User: The target is a guanylate kinase from an unclassified member of the Elusimicrobiota, and the binder is an 80-residue miniprotein.

Target sequence: MKNKGLLIVISAPSGAGKSTLCDTIIARNRNFRRSISCTTRPPRPGEKNGRDYYFLSKQKFQSLIRSGGLVEWAVVHGNYYGTPKAPLKKNIALGRDVILNIDVQGGFSVKKHFNNSVLIFVMAPSFKDLEKRLKGRGQDSEEVIRRRLLNAKNEIACLKKYEYLVINDKLNRAALEIEAIILAEHRRVRNISNTSFKK
Starting binder: GEERRRRRERMRELRREYREARRAYREARRALRRAERASRRSPDDPSLRDLYLEAFRDYLRQRPPIYLAMYLWLIELLAQ

Structure prediction before any mutation:
Amino acid sequence: MKNKGLLIVISAPSGAGKSTLCDTIIARNRNFRRSISCTTRPPRPGEKNGRDYYFLSKQKFQSLIRSGGLVEWAVVHGNYYGTPKAPLKKNIALGRDVILNIDVQGGFSVKKHFNNSVLIFVMAPSFKDLEKRLKGRGQDSEEVIRRRLLNAKNEIACLKKYEYLVINDKLNRAALEIEAIILAEHRRVRNISNTSFKK
Amino acid sequence: GEERRRRRERMRELRREYREARRAYREARRALRRAERASRRSPDDPSLRDLYLEAFRDYLRQRPPIYLAMYLWLIELLAQ
Repeated sequence: MKNKGLLIVISAPSGAGKSTLCDTIIARNRNFRRSISCTTRPPRPGEKNGRDYYFLSKQKFQSLIRSGGLVEWAVVHGNYYGTPKAPLKKNIALGRDVILNIDVQGGFSVKKHFNNSVLIFVMAPSFKDLEKRLKGRGQDSEEVIRRRLLNAKNEIACLKKYEYLVINDKLNRAALEIEAIILAEHRRVRNISNTSFKK
Repeated sequence: GEERRRRRERMRELRREYREARRAYREARRALRRAERASRRSPDDPSLRDLYLEAFRDYLRQRPPIYLAMYLWLIELLAQ
């Protein structure tokens, strides 16, 4: 029996090691696929269409926007970048798990379009260090306090909407946690399907 | 005044929410350890492996509520 694949959104603040973590889990699991973005940027030497990006004309990209063919998109340095829906749907139907290494806003958009997607937020600070901050008081400058408040507000939005939090203290352990989440989500989805439509 | 009283009440609520989230996390961790030990005693039993995996998922799902409670508490503390 062939089970559908899952969409796995991995989001992290800058410097949390997200790209290395995604590369690691994809290299370790043959059933995983990296999401390939669309862009209007011309290919660089060595880049291949359908491998590194789907390289599109501006007109074709705009056509995808109008038709709702993208789950999310943005303009970066004068070029369009976006996540196409059709390859995600195709990989899921083939039983492949798709890893989307995207920002938090992109993750919210994916969840909106694919309610069975799995949202994983990756953070650097350890649980113990955060607890220590809450229990103790330091003599901190006004600028340090302001920066902490801004960071906290940004992370609150993620913690309210993301289903899982992985602490990337050690790469291999973080990778194992993500792999365990994906496996457990496959078992959960299979069990719901079997029990919900018994006839 | 009234503003200070409301802030104190909010701080008490956030501490309670944190303690509840921490309790749930510790309980999920203990359940995970029990499921792990059971799976080790019968390593070829797929039912015990599935229970261990579900306990692992439940444990990891308890992290966002703890961090959320800590961040809301931090915001109230630093706003003083």

What does the binding site look like?

Advisor: Guanylate kinases pass a phosphate from ATP to GMP; the sequence here may be one domain of the protein. The site is mostly helical, with a strand at Tyr164 to Ile167. It mixes greasy residues, such as Leu130, Leu134, Ile156 and Leu159, with charged ones, such as Glu177, Glu185 and Arg187. The binder meets it mainly through its second helix, which includes residues 50 to 78. All the target residues discussed are numbered above 120. Every structure and outcome here is a model's prediction; nothing has been measured.

User: Take that starting binder as the reference. If you tried Asp50 to Pro, Arg57 to Gln and Met70 to Thr in the binder, what outcome for binding would you anticipate?

Advisor: A large decline is predicted, so the reference stays. There, Asp50 forms a salt bridge with the target's Arg187, Arg57 hydrogen-bonds Tyr164 and pairs with Glu185, and Met70 lies against Phe127, Leu130 and Glu131. The mutant's pose is too uncertain to read new contacts. Losing two charged side chains that had partners probably hurts, but the three substitutions can't be separated.

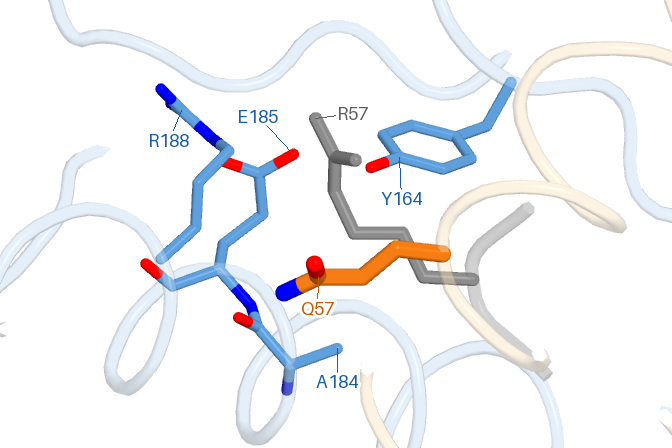
Arg57 to Gln, with the new side chain (orange) laid onto the earlier pose beside the old one (gray), near target residues Tyr164, Ala184, Glu185 and Arg188 (blue). Throughout, dashed lines are the polar contacts of just the one model drawn; only those that persist from model to model count as bonds in the text.

User: How do Tyr18 to Leu, on the first helix, and Arg61 to Glu and Arg63 to Leu, on the second, change affinity for the target?

Advisor: Together they probably lower it by a lot, and the reference stands. Tyr18 hydrogen-bonds the target's Glu131, and Arg61 rests on Tyr164. Arg63 hydrogen-bonds the backbone of Leu165 and forms a salt bridge with Glu177. Again the mutant's pose is unreliable. Leucine can't replace the charge of Arg63, which may be part of the loss.

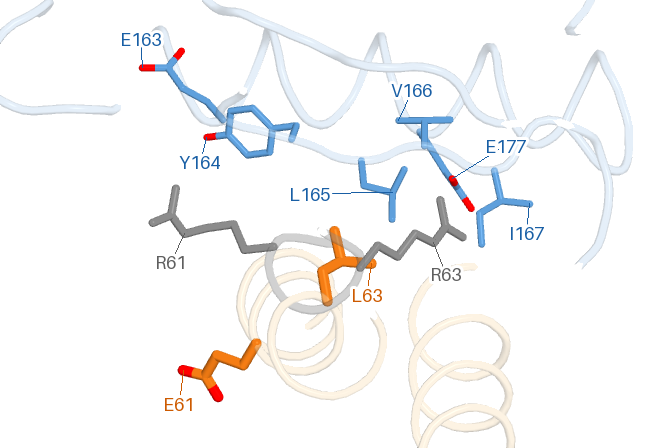
Arg61 to Glu and Arg63 to Leu, with target residues Glu163, Tyr164, Leu165, Val166, Ile167 and Glu177.

User: Does the Leu60 to Val, Trp73 to Ser variant bind the target more tightly than the reference does?

Advisor: No, less tightly, by prediction; the reference is kept. Val60 still touches the target's Tyr164 and Ile181 but loses Glu177, while Ser73 gives up Trp73's contact with Leu134. Both new side chains are smaller, so less surface is likely buried.

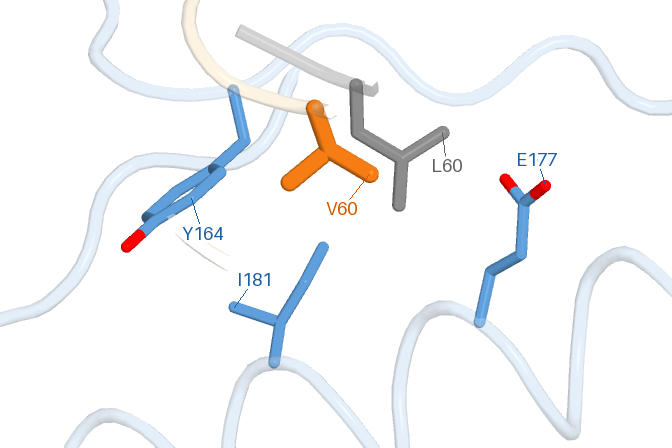
Leu60 to Val, with target residues Tyr164, Glu177 and Ile181.

User: If you tried Glu54 to Met and Ile75 to Val, what would you anticipate?

Advisor: An improvement is predicted, and this mutant becomes the reference. Glu54 had no lasting contact, whereas Met54 reaches the target's Ala184 and Arg187. Val75 keeps Leu149 and trades Ala152 for Lys153. The binder's Tyr71 also gains Leu159, and its Leu77 gains Leu134. The added nonpolar contact at 54 may help, though the pair was only tested together.

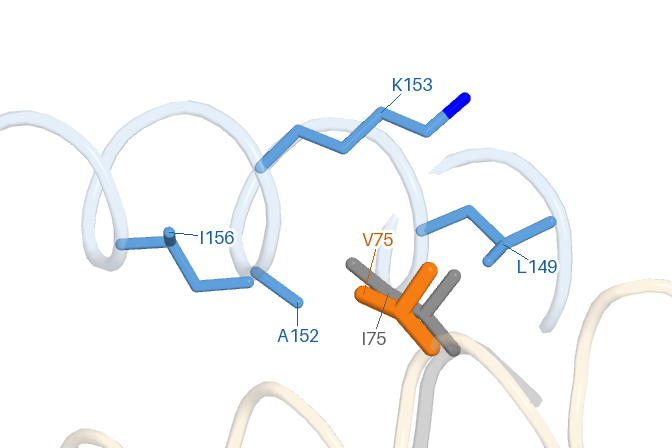
Ile75 to Val, with target residues Leu149, Ala152, Lys153 and Ile156.

User: How do Arg61 to Glu and Tyr71 to Phe change affinity?

Advisor: They probably lower it greatly, so the reference is unchanged. Phe71 keeps Tyr71's nonpolar neighbors but loses the hydrogen bond to the target's Glu155. Glu61 gains a salt bridge with Arg188, yet sits near Glu185, which carries the same charge. Arg57 also loses its hydrogen bond to Tyr164 and its salt bridge with Glu185. Lost polar bonds are a likely cause, but the shares are unknown.

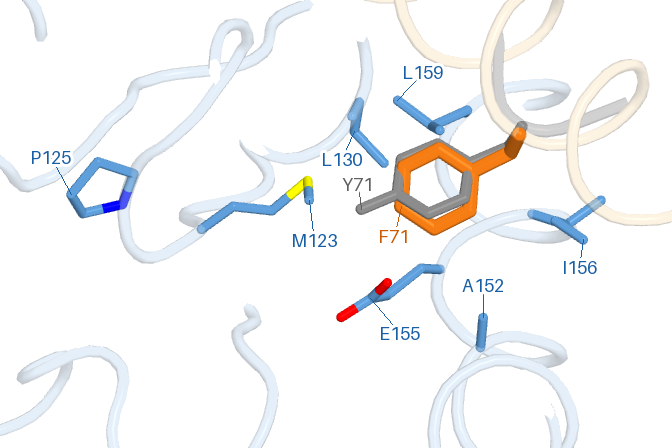
Tyr71 to Phe, with target residues Met123, Pro125, Leu130, Ala152, Glu155, Ile156 and Leu159.

User: Does the Phe56 to Asn, Arg57 to Val, Leu60 to Asn variant bind more tightly than the reference?

Advisor: No, far less tightly, as modelled; the reference holds. Phe56 covers the target's Glu177 and Ala180, but Asn56 makes only faint contact there. Val57 loses both polar links to Tyr164 and Glu185. Asn60 still meets Tyr164 and Ile181, as Leu60 did. Valine's lack of charge at 57 is one plausible reason.

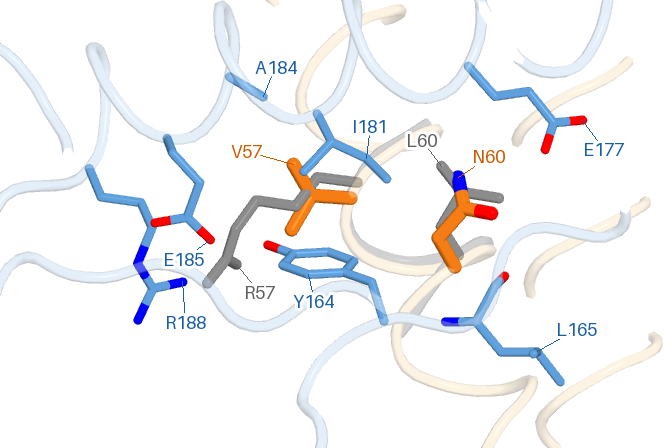
Arg57 to Val and Leu60 to Asn, with target residues Tyr164, Leu165, Glu177, Ile181, Ala184, Glu185 and Arg188.

User: What would you anticipate from Asp50 to Asn, Pro64 to Met and Leu77 to Glu?

Advisor: An improvement is predicted, and the reference now carries all three as well. Asn50 swaps the salt bridge with the target's Arg187 for a hydrogen bond. Met64 keeps Leu165, loses Tyr164 and gains Phe121, Leu159 and Tyr162. Glu77 gives up Leu134. Nearby, Tyr67 gains Phe121 and Met123 but loses Leu159 and Ile167. Methionine's longer nonpolar side chain may explain the gain, though no single substitution can be credited.

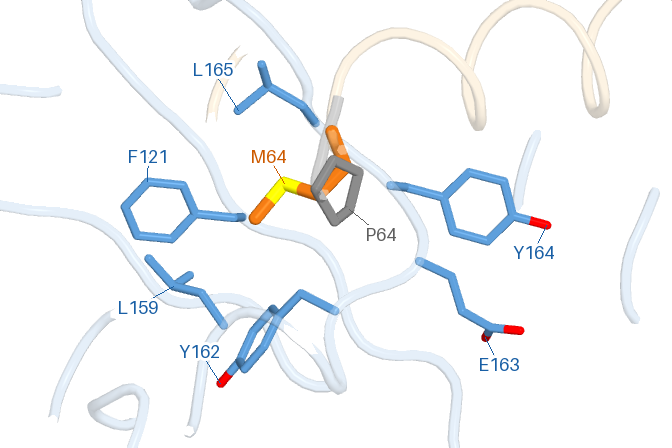
Pro64 to Met, with target residues Phe121, Leu159, Tyr162, Glu163, Tyr164 and Leu165.

User: How do Met64 to Thr and Trp73 to Leu change affinity?

Advisor: They probably lower it by a lot, and the reference remains. Thr64 keeps only Leu159 of Met64's four target contacts. Trp73 has no lasting contact in this reference, while Leu73 gains Leu134. The whole pose shifts, and Tyr67 loses Phe121. Threonine is shorter and more polar, which probably suits this greasy patch less well.

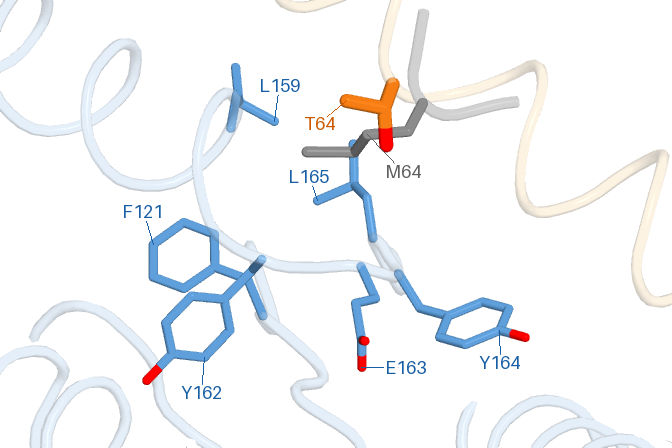
Met64 to Thr, with target residues Phe121, Leu159, Tyr162, Glu163, Tyr164 and Leu165.

User: Does the Met64 to Thr, Leu68 to Ile variant bind more tightly than the reference?

Advisor: No, less tightly, by prediction, so the reference stays. Ile68 keeps Leu68's contacts with the target's Leu159 and Lys160. Thr64 only grazes Leu159, Tyr164 and Leu165, and Arg63 no longer rests against Leu165. The shorter side chain at 64 is the likelier cause, though not an isolated one.

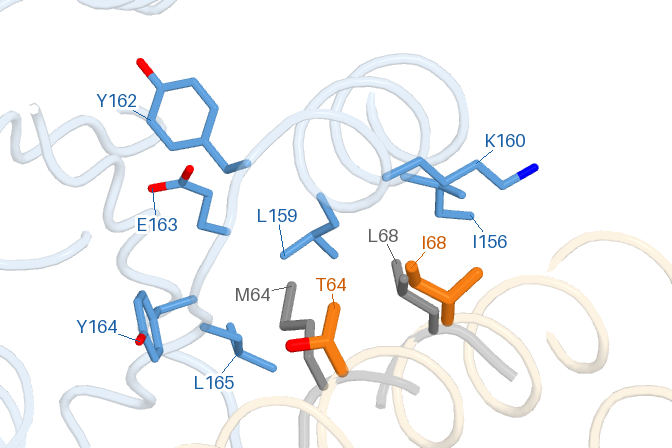
Met64 to Thr and Leu68 to Ile, with target residues Ile156, Leu159, Lys160, Tyr162, Glu163, Tyr164 and Leu165.

User: What about Asn50 to Arg, Leu72 to Pro and Leu74 to Ala?

Advisor: A large decline is predicted, and the reference is retained. Arg50 replaces a hydrogen bond to the target's Arg187 with a clash of like charges. Pro72 loses Ile156, and Ala74 loses Leu130, Glu131 and Leu134. The pose shifts too. Proline tends to disrupt helices, so it may contribute, but each substitution removes something.

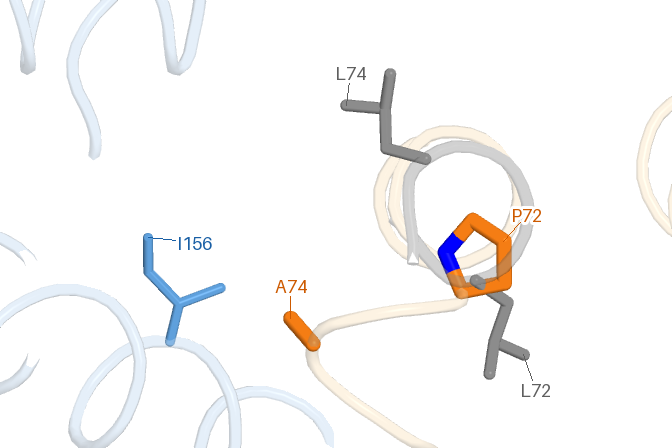
Leu72 to Pro and Leu74 to Ala, with the old binder laid onto the new pose and target residue Ile156.

User: How do Phe56 to Thr and Met70 to Ala change affinity?

Advisor: They probably leave it unchanged, so the reference isn't replaced. Thr56 makes only slight contact with the target's Ala180, which Phe56 covers more fully. Ala70 still meets Phe127, as Met70 does. Neither large side chain seems essential in this reference.

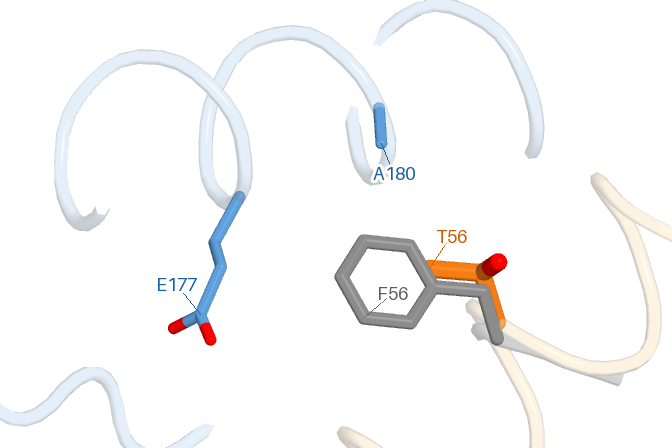
Phe56 to Thr, with target residues Glu177 and Ala180.

User: Does the Tyr71 to Arg, Leu72 to Pro variant bind more tightly than the reference?

Advisor: No, far less tightly, as computed; the reference stands. Arg71 trades the hydrogen bond to the target's Glu155 for a salt bridge, but loses Leu134, Ala152 and Leu159. Pro72 still touches Ile156. The lost nonpolar contact at 71 and a helix-disrupting proline are both plausible causes.

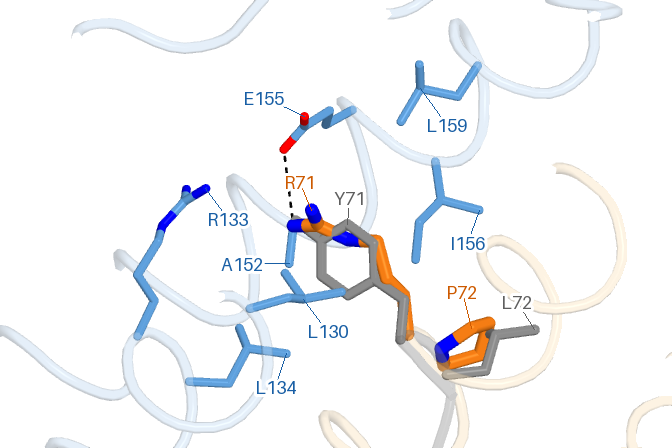
Tyr71 to Arg and Leu72 to Pro, with target residues Leu130, Arg133, Leu134, Ala152, Glu155, Ile156 and Leu159.

User: If you tried Met54 to His and Leu60 to Ile, what would you anticipate?

Advisor: Essentially no change is predicted, and the reference is kept. His54 loses the target's Ala184 and Arg187. Ile60 gives up Glu177 and Ile181 but touches Tyr164. Arg57 gains a salt bridge with Glu163, which may offset the losses.

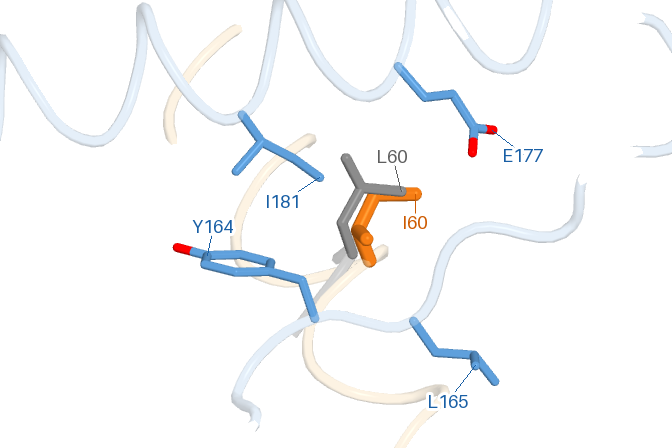
Leu60 to Ile, with target residues Tyr164, Leu165, Glu177 and Ile181.

User: How do Asn50 to Glu, Val75 to Glu and Glu77 to Leu change affinity?

Advisor: They probably lower it greatly, leaving the reference in place. Glu50 actually gains a salt bridge with the target's Arg187 and a hydrogen bond to Asn191. Glu75 loses Lys153 and only grazes Leu149, while Leu77 lightly meets Leu134. Tyr67 also loses Phe121 and Leu130. These contacts don't fully explain so large a drop.

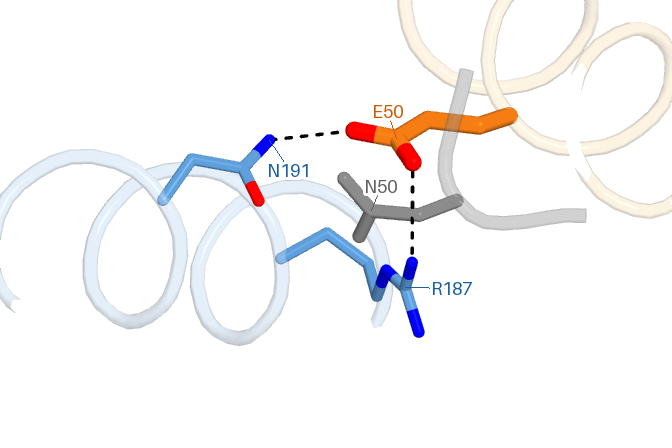
Asn50 to Glu, with target residues Arg187 and Asn191.

User: Does the Met64 to Leu, Leu74 to Arg, Val75 to Glu variant bind more tightly than the reference?

Advisor: No, less tightly, by prediction; the reference carries on. Leu64 loses the target's Phe121 but adds Glu163 and Tyr164. Arg74 drops all three of Leu74's contacts: Leu130, Glu131 and Leu134. Glu75 gains a salt bridge with Lys153. The pose shifts, and Tyr67 loses Phe121, Phe127 and Leu130. Putting a charge at 74, beside leucines, is a likely cost.

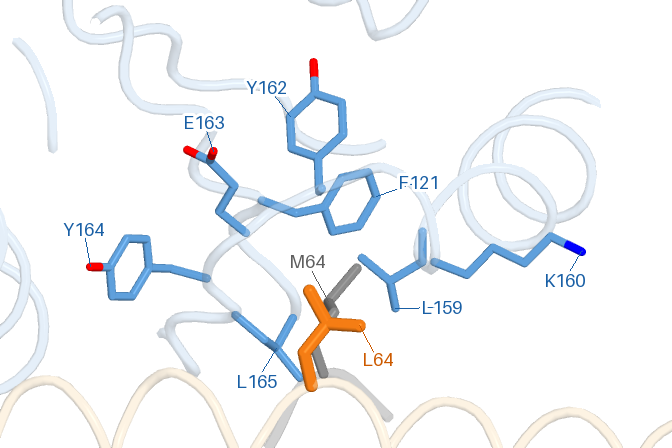
Met64 to Leu, with target residues Phe121, Leu159, Lys160, Tyr162, Glu163, Tyr164 and Leu165.

User: And Arg57 to Trp, Arg63 to Tyr and Met70 to Lys?

Advisor: A large decline is predicted, and the reference stays. Trp57 keeps the hydrogen bond to the target's Tyr164 and adds Arg188, but loses the salt bridge with Glu185. Tyr63 loses both the hydrogen bond to Leu165's backbone and the salt bridge with Glu177. Lys70 gains a salt bridge with Glu131. The two missing arginine charges probably outweigh that gain.

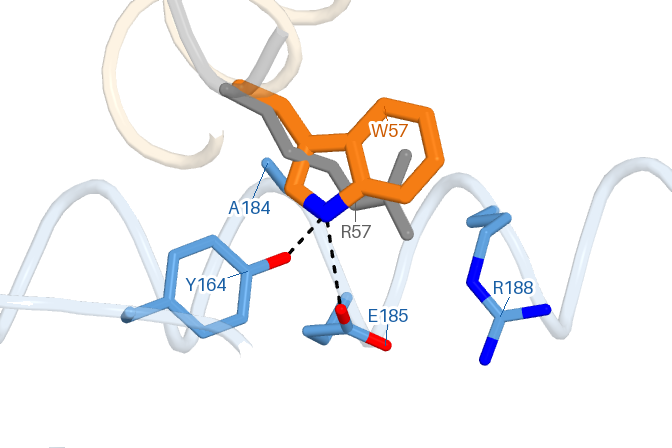
Arg57 to Trp, with target residues Tyr164, Ala184, Glu185 and Arg188.

User: Which design is best overall?

Advisor: The last reference, which differs from the start by Asp50 to Asn, Glu54 to Met, Pro64 to Met, Ile75 to Val and Leu77 to Glu. It is predicted to bind far better than the start; whether it binds at all is unknown.

Final binder: GEERRRRRERMRELRREYREARRAYREARRALRRAERASRRSPDDPSLRNLYLMAFRDYLRQRMPIYLAMYLWLVEELAQ

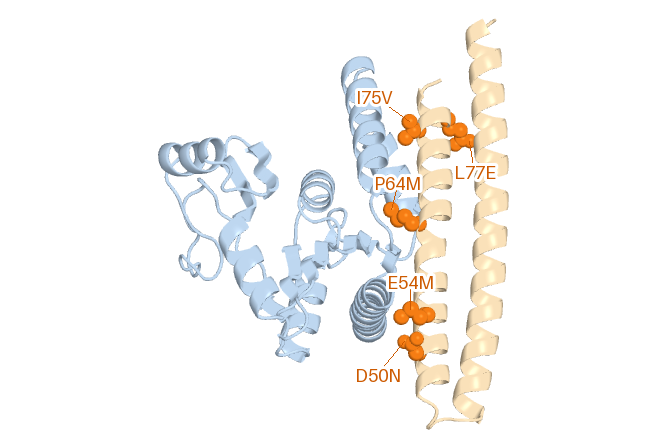
The whole final complex, with the target in pale blue, the binder in pale orange and the side chains that differ from the start as orange spheres.

User: So what does this target want from a binder?

Advisor: The predictions favor one helix that combines a greasy face with well-placed arginines. At 57 and 63, arginine looks best: it pairs with the target's Glu185 and Glu177, and every mutant replacing either one fell far behind, though always alongside other substitutions. Arg61 is less clear, since glutamate there appeared only in poor combinations.

Position 71 favors tyrosine, which offers both nonpolar contact and a hydrogen bond to Glu155; phenylalanine and arginine each supply only part of that. Position 64 favors methionine, which reaches Phe121 and Leu159, over threonine and probably leucine. Position 74 favors leucine, against Leu130 and Leu134. Position 60 seems to accept leucine or isoleucine, while valine and asparagine came only with losses.

Positions 54, 56 and 70 look more forgiving: histidine, threonine and alanine, respectively, cost nothing noticeable in the final background. At 50, asparagine is favored, but a new salt bridge there didn't rescue a poor combination.

What to avoid is proline at 72, and probably at 50, along with glutamate at 75. Since every mutant combined substitutions, these are leanings, and testing each change alone would sharpen them.